Engineer: The target is a tail fiber assembly protein from the pseudomallei group: MITNEQLTFCVQQLYPGTANGQDYWIGHAVDANGNQRAPAAIFRWGRTDLRPPAPSEIGPLWAQYERAFNSMKADRAARNRREALLKAADAAVGRAADAGMDPTPFRKYRQALRDITAQSGYPMSIDWPEEPTI

The starting antibody Fv, its heavy (HC) and light (LC) chains each numbered sequentially, is: VH: QVQLVQSGAEVKKPGSSVKVSCKASGYTIKGYPSHWVRQAPGQGLEWIGYILLKLNVTEYNQNFKDKATITADESTNTAYMELSSLRSEDTAFYFCARMKYAFAYWGQGTTVTVSS VL: DIQLTQSPSSLSASVGDRVTMSCKSSQSIYHEVAGGDVLAWYQQKPGKAPKLLIYWASKLQSGVPSRFSGSGSGTDFTLTISSLQPEDIATYYCHQYYQYSTFGGGTKLEIK

Co-folded model of the target and the binder:
């Protein structure tokens, strides 16, 4: 099911330099929990100098870019998660040092976190290292 | 008019590396995936991977993840594929292709021959 | 991974014949958002790059003769040449681009 961001990307491939909320308005229906329940659609087109894209143009275009777009989003999400985990690991190293514990498991954990981008499945399938127990 | 022009044939010794170029004209490569495909002599087509600069994405066929490195240079409108640790079984035609619904545009192919 | 099996591996026919060849996918390649099957057909002559004939299983590429057509859905696909011409001597490949890219093994077409 195409999202607002995905549909916006497709329109921007047809019309570079245009933006959702400026040149056109894209939205989708939500369920009672606020989750997307219908594909994103253009509900307002603000560029009288440009032809609104036909629905028949969007599907094939999205299919062309879908894997790359999803890979980019997954990479971004993985890097954000890694950053948070590295911050937590740094704090855990400090607590282990205060307790007189061997830091080696935490150093290996941090290195494994830094190395996730080298995994063969990265970014679509990531084997996240397990945090050591103190 | 969209055109992909590849670098010339290469003869290499085992253990060396080779870098094949694919210069695009008639479009800007930043916005379109540039793919690489291999064909060993007398064999079928085998997909290697692609790069899409706009999203900073590179993906590989699992079988090529330790063999091929795909890059691109926006300023020269050129995609590259480097093959490392060459072996005789890397002898093949190598094609670049641009995806538009399918591979509508292909380079002419580059022969890479690996022999001692 | 999605595997494509082409049959027959080779085929011999006379000029003017109707020719069909098969491509079978190990799983469905129907794309819900695109509303179609993500399958292409290519013609390749020796020493040349492949030439796109058909995309979306049945869409004829610009500049390709209308004697070429694609059909099928889900996992079973067919390339048809309605009246074989001498210049159609080539190897034909199917290609799925739904999940990464996979090519079939090819069907080599010869003229009697």
């Amino acid at each position: 099911m195409i999202t607002n961001e995905q549909l916006t990307f497709c329109v921007q491939q047809l019309y570079p330099g245009t933006a959702n909320g400026q040149d056109y308005w894209i939205g989708h229906a939500v369920d009672a929990n606020g989750n997307q329940r219908a594909p994103a659609a253009i509900f307002r087109w603000g560029r009288t100098d440009l032809r609104p894209p036909a629905p028949s143009e969007i599907g094939p275009l999205w299919a062309q870019y879908e894997r790359a777009f999803n890979s980019m989003k997954a990479d971004r999400a993985a890097r954000n998660r890694r950053e948070a985990l590295l911050k937590a690991a740094d704090a855990a190293v400090g607590r282990a040092a205060d307790a007189g514990m061997d830091p080696t498991p935490f150093r290996k954990y941090r290195q494994a976190l830094r190395d996730i981008t080298a995994q063969s499945g990265y970014p679509m399938s990531i084997d996240w290292p397990e945090e050591p127990t103190i | 008019q969209v055109q992909l022009v590849q670098s010339g044939a290469e003869v290499k010794k085992p253990g060396s590396s080779v870098k094949v170029s694919c210069k695009a004209s008639g479009y800007t490569i930043k916005g379109y995936p540039s793919h690489w495909v291999r064909q060993a002599p007398g064999q079928g087509l085998e997909w290697i991977g692609y790069i899409l600069l706009k999203l900073n994405v590179t993906e590989y066929n699992q079988n090529f993840k330790d063999k091929a490195t795909i890059t691109a240079d926006e300023s020269t409108n050129t995609a590259y594929m480097e093959l490392s640790s060459l072996r005789s079984e890397d002898t093949a035609f190598y094609f670049c292709a641009r995806m538009k619904y399918a591979f509508a545009y292909w380079g002419q192919g580059t022969t890479v021959t690996v022999s001692s | 991974d999605i595997q494509l099996t082409q049959s027959p591996s080779s085929l011999s026919a006379s000029v003017g014949d109707r020719v069909t060849m098969s491509c079978k996918s190990s799983q469905s390649i129907y794309h819900e958002v695109a509303g179609g099957d993500v399958l292409a057909w290519y013609q390749q002559k020796p020493g040349k790059a492949p030439k796109l004939l058909i995309y979306w299983a049945s869409k004829l590429q610009s500049g390709v003769p209308s004697r070429f057509s694609g059909s099928g859905s889900g996992t079973d696909f067919t390339l048809t040449i309605s009246s074989l011409q001498p210049e159609d001597i080539a190897t034909y490949y199917c290609h799925q681009y739904y999940q990464y890219s996979t090519f079939g093994g090819g069907t080599k077409l010869e003229i009697k």

Analyst: All structures and effects on binding discussed here are computed, not measured.

Engineer: What does LC Q99T do?

Analyst: Predicted affinity is essentially unchanged, so the baseline keeps glutamine. This CDR-L3 residue only grazes target R67, while threonine forms a hydrogen bond with it. The new bond may simply repay the cost of taking both polar groups away from water.

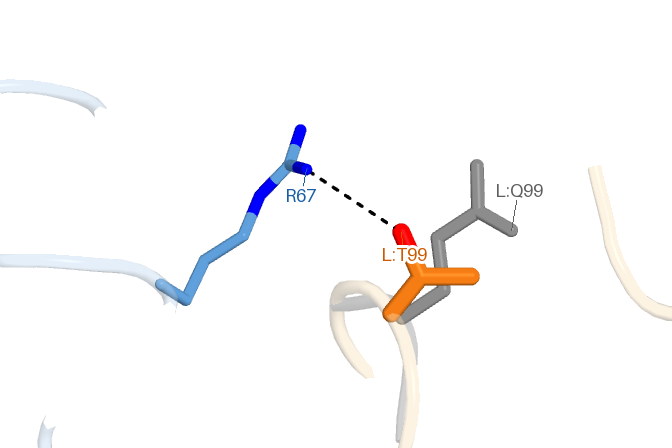
LC Q99T beside target R67, with the old side chain gray, the new one orange and the target residue blue. The close-ups each come from a single predicted structure, whose polar contacts are dashed; the text follows the consensus of the predictions, so the two can differ.

Engineer: And HC Y50R, in CDR-H2?

Analyst: Predicted affinity falls sharply, and the change is dropped. The tyrosine rests against target A68, but the arginine variant cannot be placed reliably. Plausibly, a flexible, charged side chain is a poor substitute for a ring covering a small nonpolar residue, especially with the positive target R67 nearby.

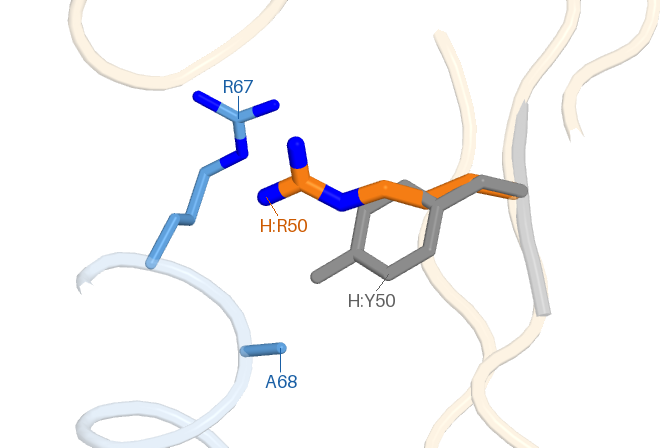
HC Y50R laid onto the earlier design's pose, with target R67 and A68.

Engineer: How does HC K54H fare in the same loop?

Analyst: It underperforms badly in silico, so lysine stays. The lysine only brushes target F9 and Q13, and the histidine variant has no dependable pose. Such light contacts do not explain so large a loss.

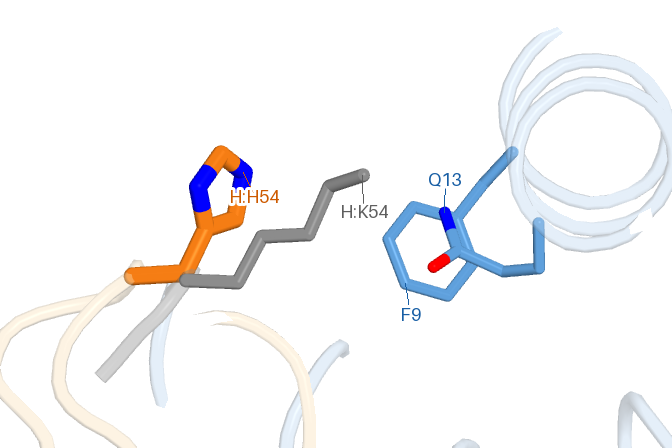
HC K54H laid onto the earlier design's pose, with target F9 and Q13.

Engineer: What about HC V57S/LC Y100R?

Analyst: Predicted affinity falls steeply, and the pair is rejected. In the baseline, HC V57 in CDR-H2 sits against target A68, S71 and M72, while LC Y100 in CDR-L3 lies along target R67. The variant's placement is uncertain. Serine could give up nonpolar contact and arginine could repel target R67, but this variant cannot separate the two.

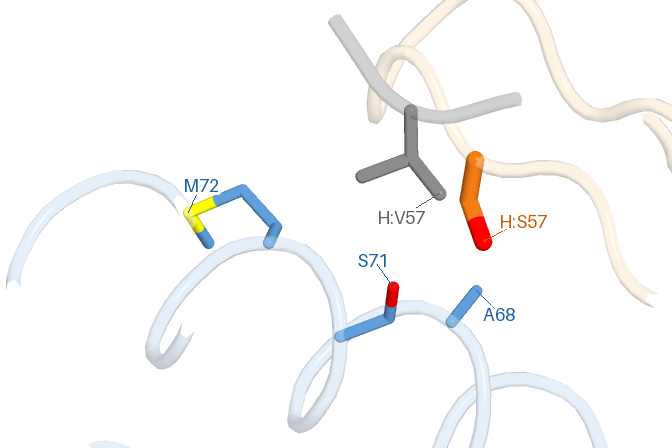
HC V57S with target A68, S71 and M72.

Engineer: And HC G31S/L55I?

Analyst: This variant underperforms the baseline by a wide margin in silico and is set aside. The backbone of HC G31 in CDR-H1 hydrogen-bonds to target Y65, and HC L55 in CDR-H2 nestles among target F9, A68, F69 and M72. No trustworthy pose emerges for the variant. Serine might disturb a backbone shape that glycine allows, or isoleucine's earlier branching might fit the hydrophobic patch poorly.

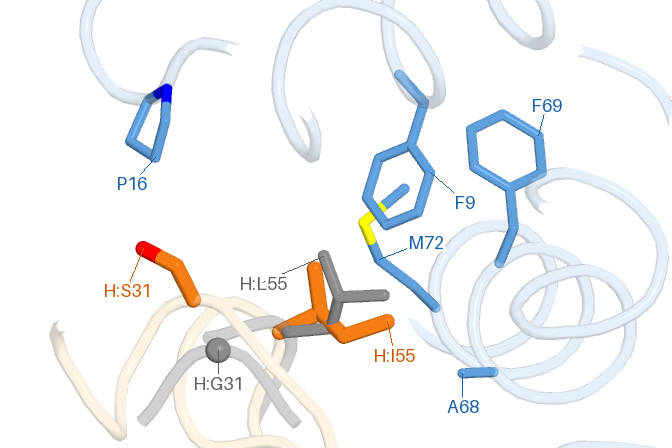
HC G31S/L55I with target F9, P16, A68, F69 and M72.

Engineer: What happens with HC K54Q/LC Y100R?

Analyst: Predicted affinity rises, and this becomes the baseline. HC Q54 skims target F9 and Q13, as lysine did. LC R100 replaces the tyrosine's packing with a positive charge close to target R67, and HC E59 stops packing against that same target residue. These contacts do not explain the gain, and neither change can be credited alone. Since LC R100 is tolerated here, HC V57S becomes the likelier cause of the earlier loss.

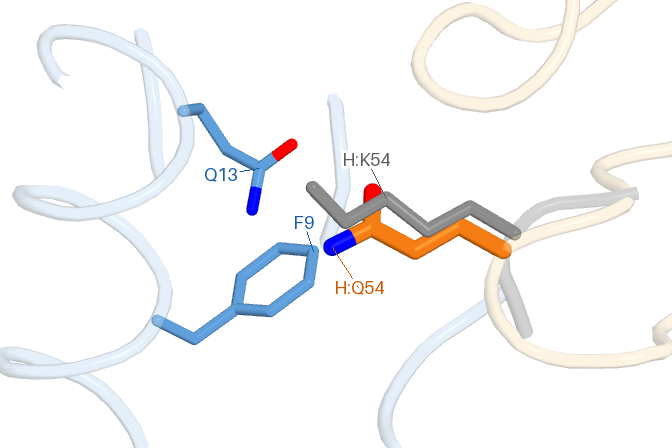
HC K54Q with target F9 and Q13.

Engineer: How about LC W56I, in CDR-L2?

Analyst: It underperforms in silico, so tryptophan remains. The broad ring spans target P60 and A63, whereas isoleucine reaches only the proline. Elsewhere, HC Y101 gains contact with target L61, and LC H31 with target E66. With contacts both lost and gained, the cause is unclear.

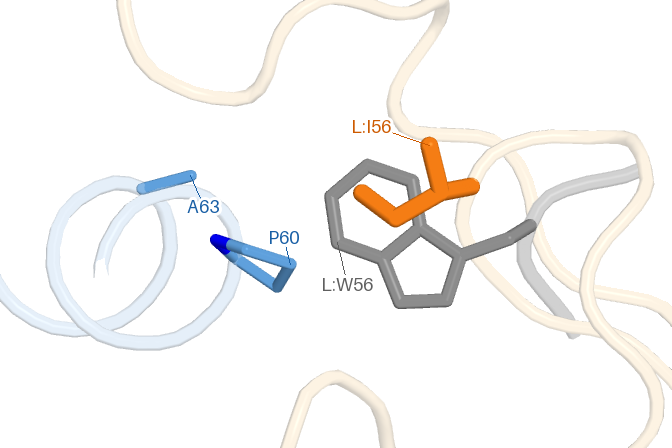
LC W56I with target P60 and A63.

Engineer: And HC P33I, in CDR-H1?

Analyst: It outperforms the baseline in silico and is carried forward. Both proline and isoleucine lean on target Y65, and HC L52 now also reaches target A68. The larger hydrophobic side chain may cover the aromatic ring better, or removing proline's constraint may let the neighboring loops settle closer.

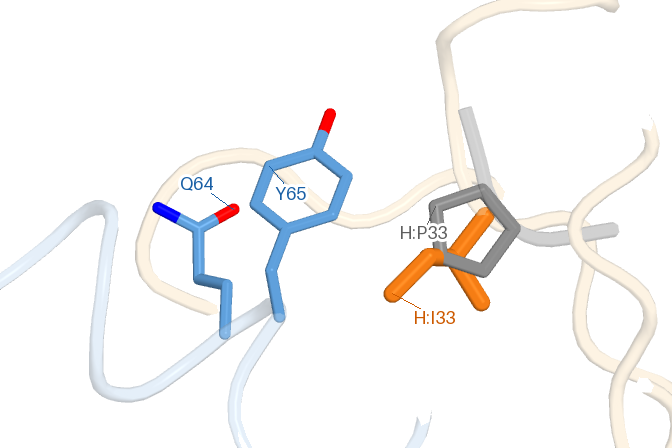
HC P33I with target Q64 and Y65.

Engineer: What does HC Y101N do in CDR-H3?

Analyst: Predicted affinity holds about level, and the baseline stands. Asparagine gives up the ring's contact with target P60 but keeps the backbone hydrogen bond to target Q64, while framework residue HC K65 gains packing against target S120. That suggests the backbone matters more here than the ring.

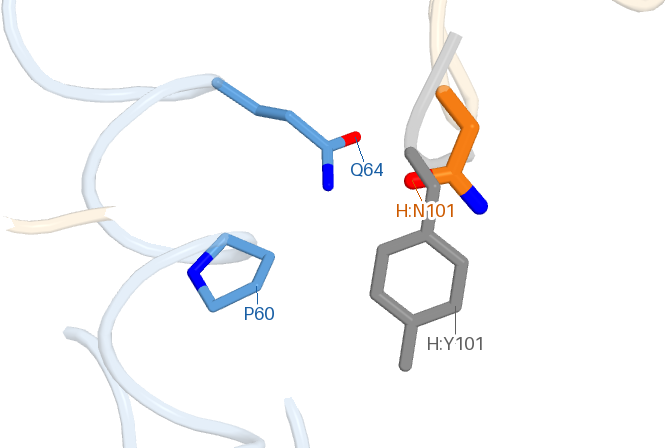
HC Y101N with target P60 and Q64.

Engineer: What about HC I33N?

Analyst: There is a large fall in predicted affinity, so isoleucine stays. It lies against target Y65, whereas the asparagine variant cannot be positioned with confidence. The two side chains are similar in size, so polarity is the likely problem. Proline and isoleucine both offer that ring a nonpolar surface, which an amide does not.

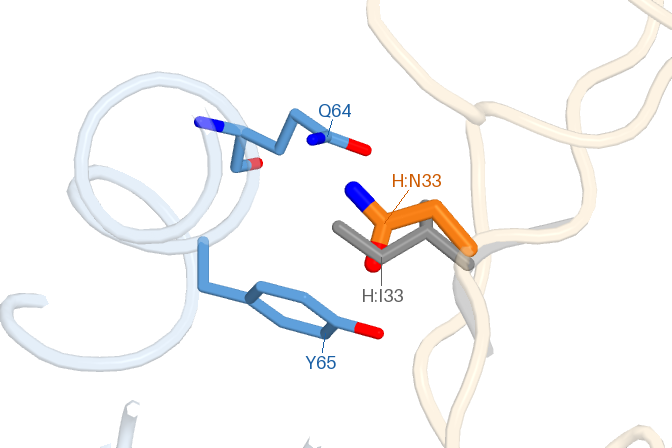
HC I33N laid onto the earlier design's pose, with target Q64 and Y65.

Engineer: And LC V33Y, in CDR-L1?

Analyst: It roughly ties with the baseline in silico and is not adopted. Valine touches target W62, and tyrosine extends that to target I2, I58 and G59. HC E59 also regains its packing against target R67. However, target A68 loses both its backbone hydrogen bond from HC Y50 and its contact with HC L52, so the gains and losses may cancel.

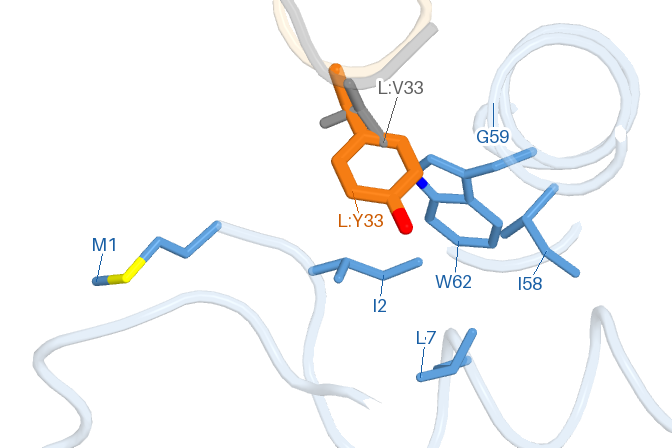
LC V33Y with target M1, I2, L7, I58, G59 and W62.

Engineer: How does LC R100L fare?

Analyst: Predicted affinity rises, and leucine joins the baseline. Where arginine holds a like charge near target R67, leucine packs against it, and HC Y50, HC E59 and LC Q99 close in on it too. An arginine has a hydrocarbon stem beneath its charged tip, so leucine probably helps by covering that part of target R67 while removing the repulsion.

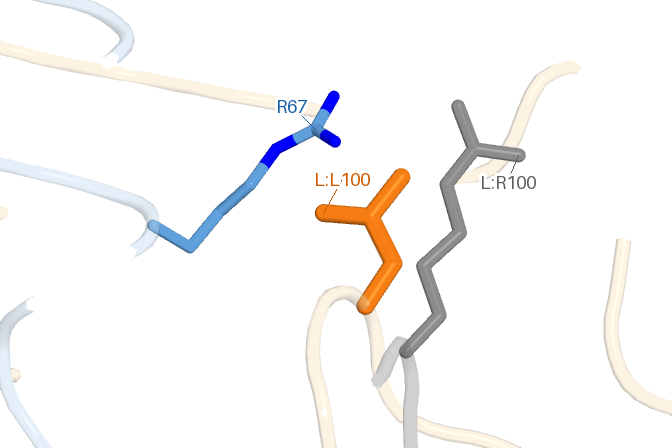
LC R100L with target R67.

Engineer: What about LC W56F?

Analyst: Predicted affinity hardly moves, and tryptophan is retained. In the current baseline it contacts only target P60, and phenylalanine does the same. The smaller ring appears sufficient for that contact.

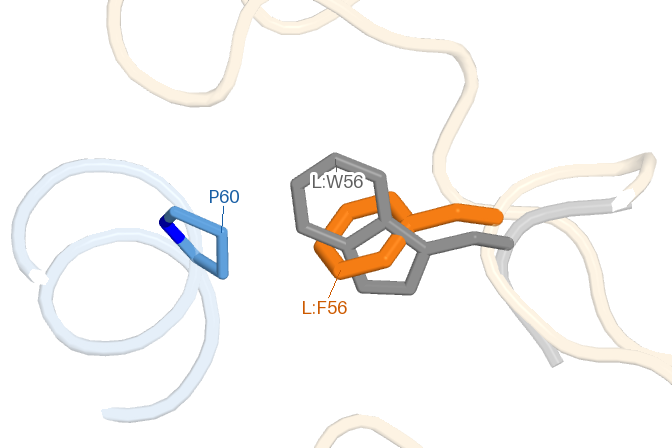
LC W56F with target P60.

Engineer: And HC L55Y?

Analyst: Predicted affinity falls, so the baseline keeps leucine. Leucine fits against target F9, F69 and M72. Tyrosine loses target F69, and HC Y50 slips off target R67. The longer, flat side chain with its polar tip probably matches this hydrophobic patch less well.

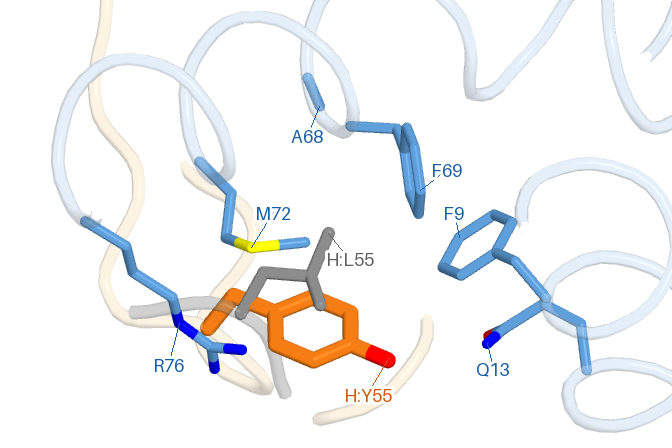
HC L55Y with target F9, Q13, A68, F69, M72 and R76.

Engineer: What happens with HC Q54S/LC W56S?

Analyst: The variant is on a par with the baseline in silico, and neither change is kept. By now HC Q54 hydrogen-bonds to target Q13, and LC W56 rests on target P60. Neither serine holds a lasting contact, although HC L55 picks up target A68. Both lost contacts may be dispensable, or one change may offset the other. Side-chain size alone therefore does not account for the loss with LC W56I.

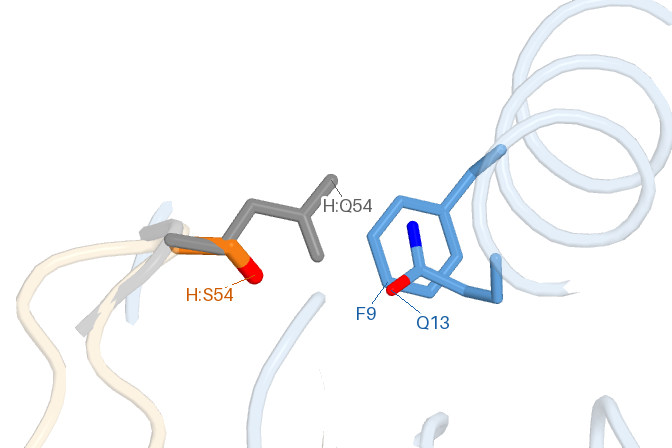
HC Q54S with target F9 and Q13.

Engineer: And HC L52P, in CDR-H2?

Analyst: It underperforms heavily in silico and is discarded. Leucine bridges target Y65 and A68, while proline touches only the tyrosine. Backbone hydrogen bonds from HC G31 to target Y65 and from HC Y101 to target Q64 disappear, as does the contact of HC Y50 with target R67. New contacts form between HC I33 and target Q64, HC L55 and target A68, and HC E59 and target S71, but evidently do not compensate. Proline's rigid backbone may reshape the loop and shift the wider interface.

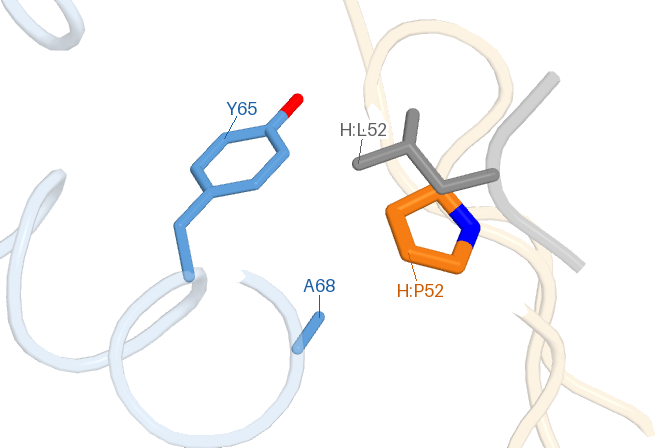
HC L52P with target Y65 and A68.

Engineer: Which design is best overall?

Analyst: The one carrying HC P33I/HC K54Q/LC Y100L, which far outperforms the start in silico and has a confidently predicted interface: VH: QVQLVQSGAEVKKPGSSVKVSCKASGYTIKGYISHWVRQAPGQGLEWIGYILLQLNVTEYNQNFKDKATITADESTNTAYMELSSLRSEDTAFYFCARMKYAFAYWGQGTTVTVSS VL: DIQLTQSPSSLSASVGDRVTMSCKSSQSIYHEVAGGDVLAWYQQKPGKAPKLLIYWASKLQSGVPSRFSGSGSGTDFTLTISSLQPEDIATYYCHQYYQLSTFGGGTKLEIK

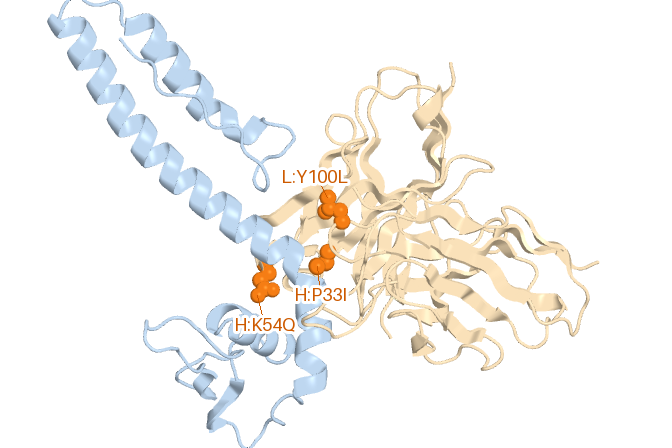
The whole final complex, with the target pale blue, the binder pale orange and the side chains that differ from the start as orange spheres.

Engineer: What does this target want from a binder?

Analyst: The predictions favor snug nonpolar contact along the target's helical stretch from Q64 to M72, mostly from the heavy chain. That means isoleucine at HC 33 against target Y65, leucine at HC 52 across target Y65 and A68, and leucine at HC 55 among target F9, F69 and M72. Tyrosine at HC 50, and probably valine at HC 57, help cover target A68. Around target R67, they favor leucine over arginine at LC 100, alongside the salt bridge from HC E59. The backbone hydrogen bonds from HC G31 and HC Y101 look worth preserving.

There is more latitude in the side chains at HC 101, LC 33 and LC 99, while HC 54 and LC 56 accept some replacements but not histidine and isoleucine, respectively. The predictions disfavor arginine at HC 50, asparagine at HC 33, proline at HC 52 and tyrosine at HC 55, and extra contact at the rim brings no evident gain when the center loosens.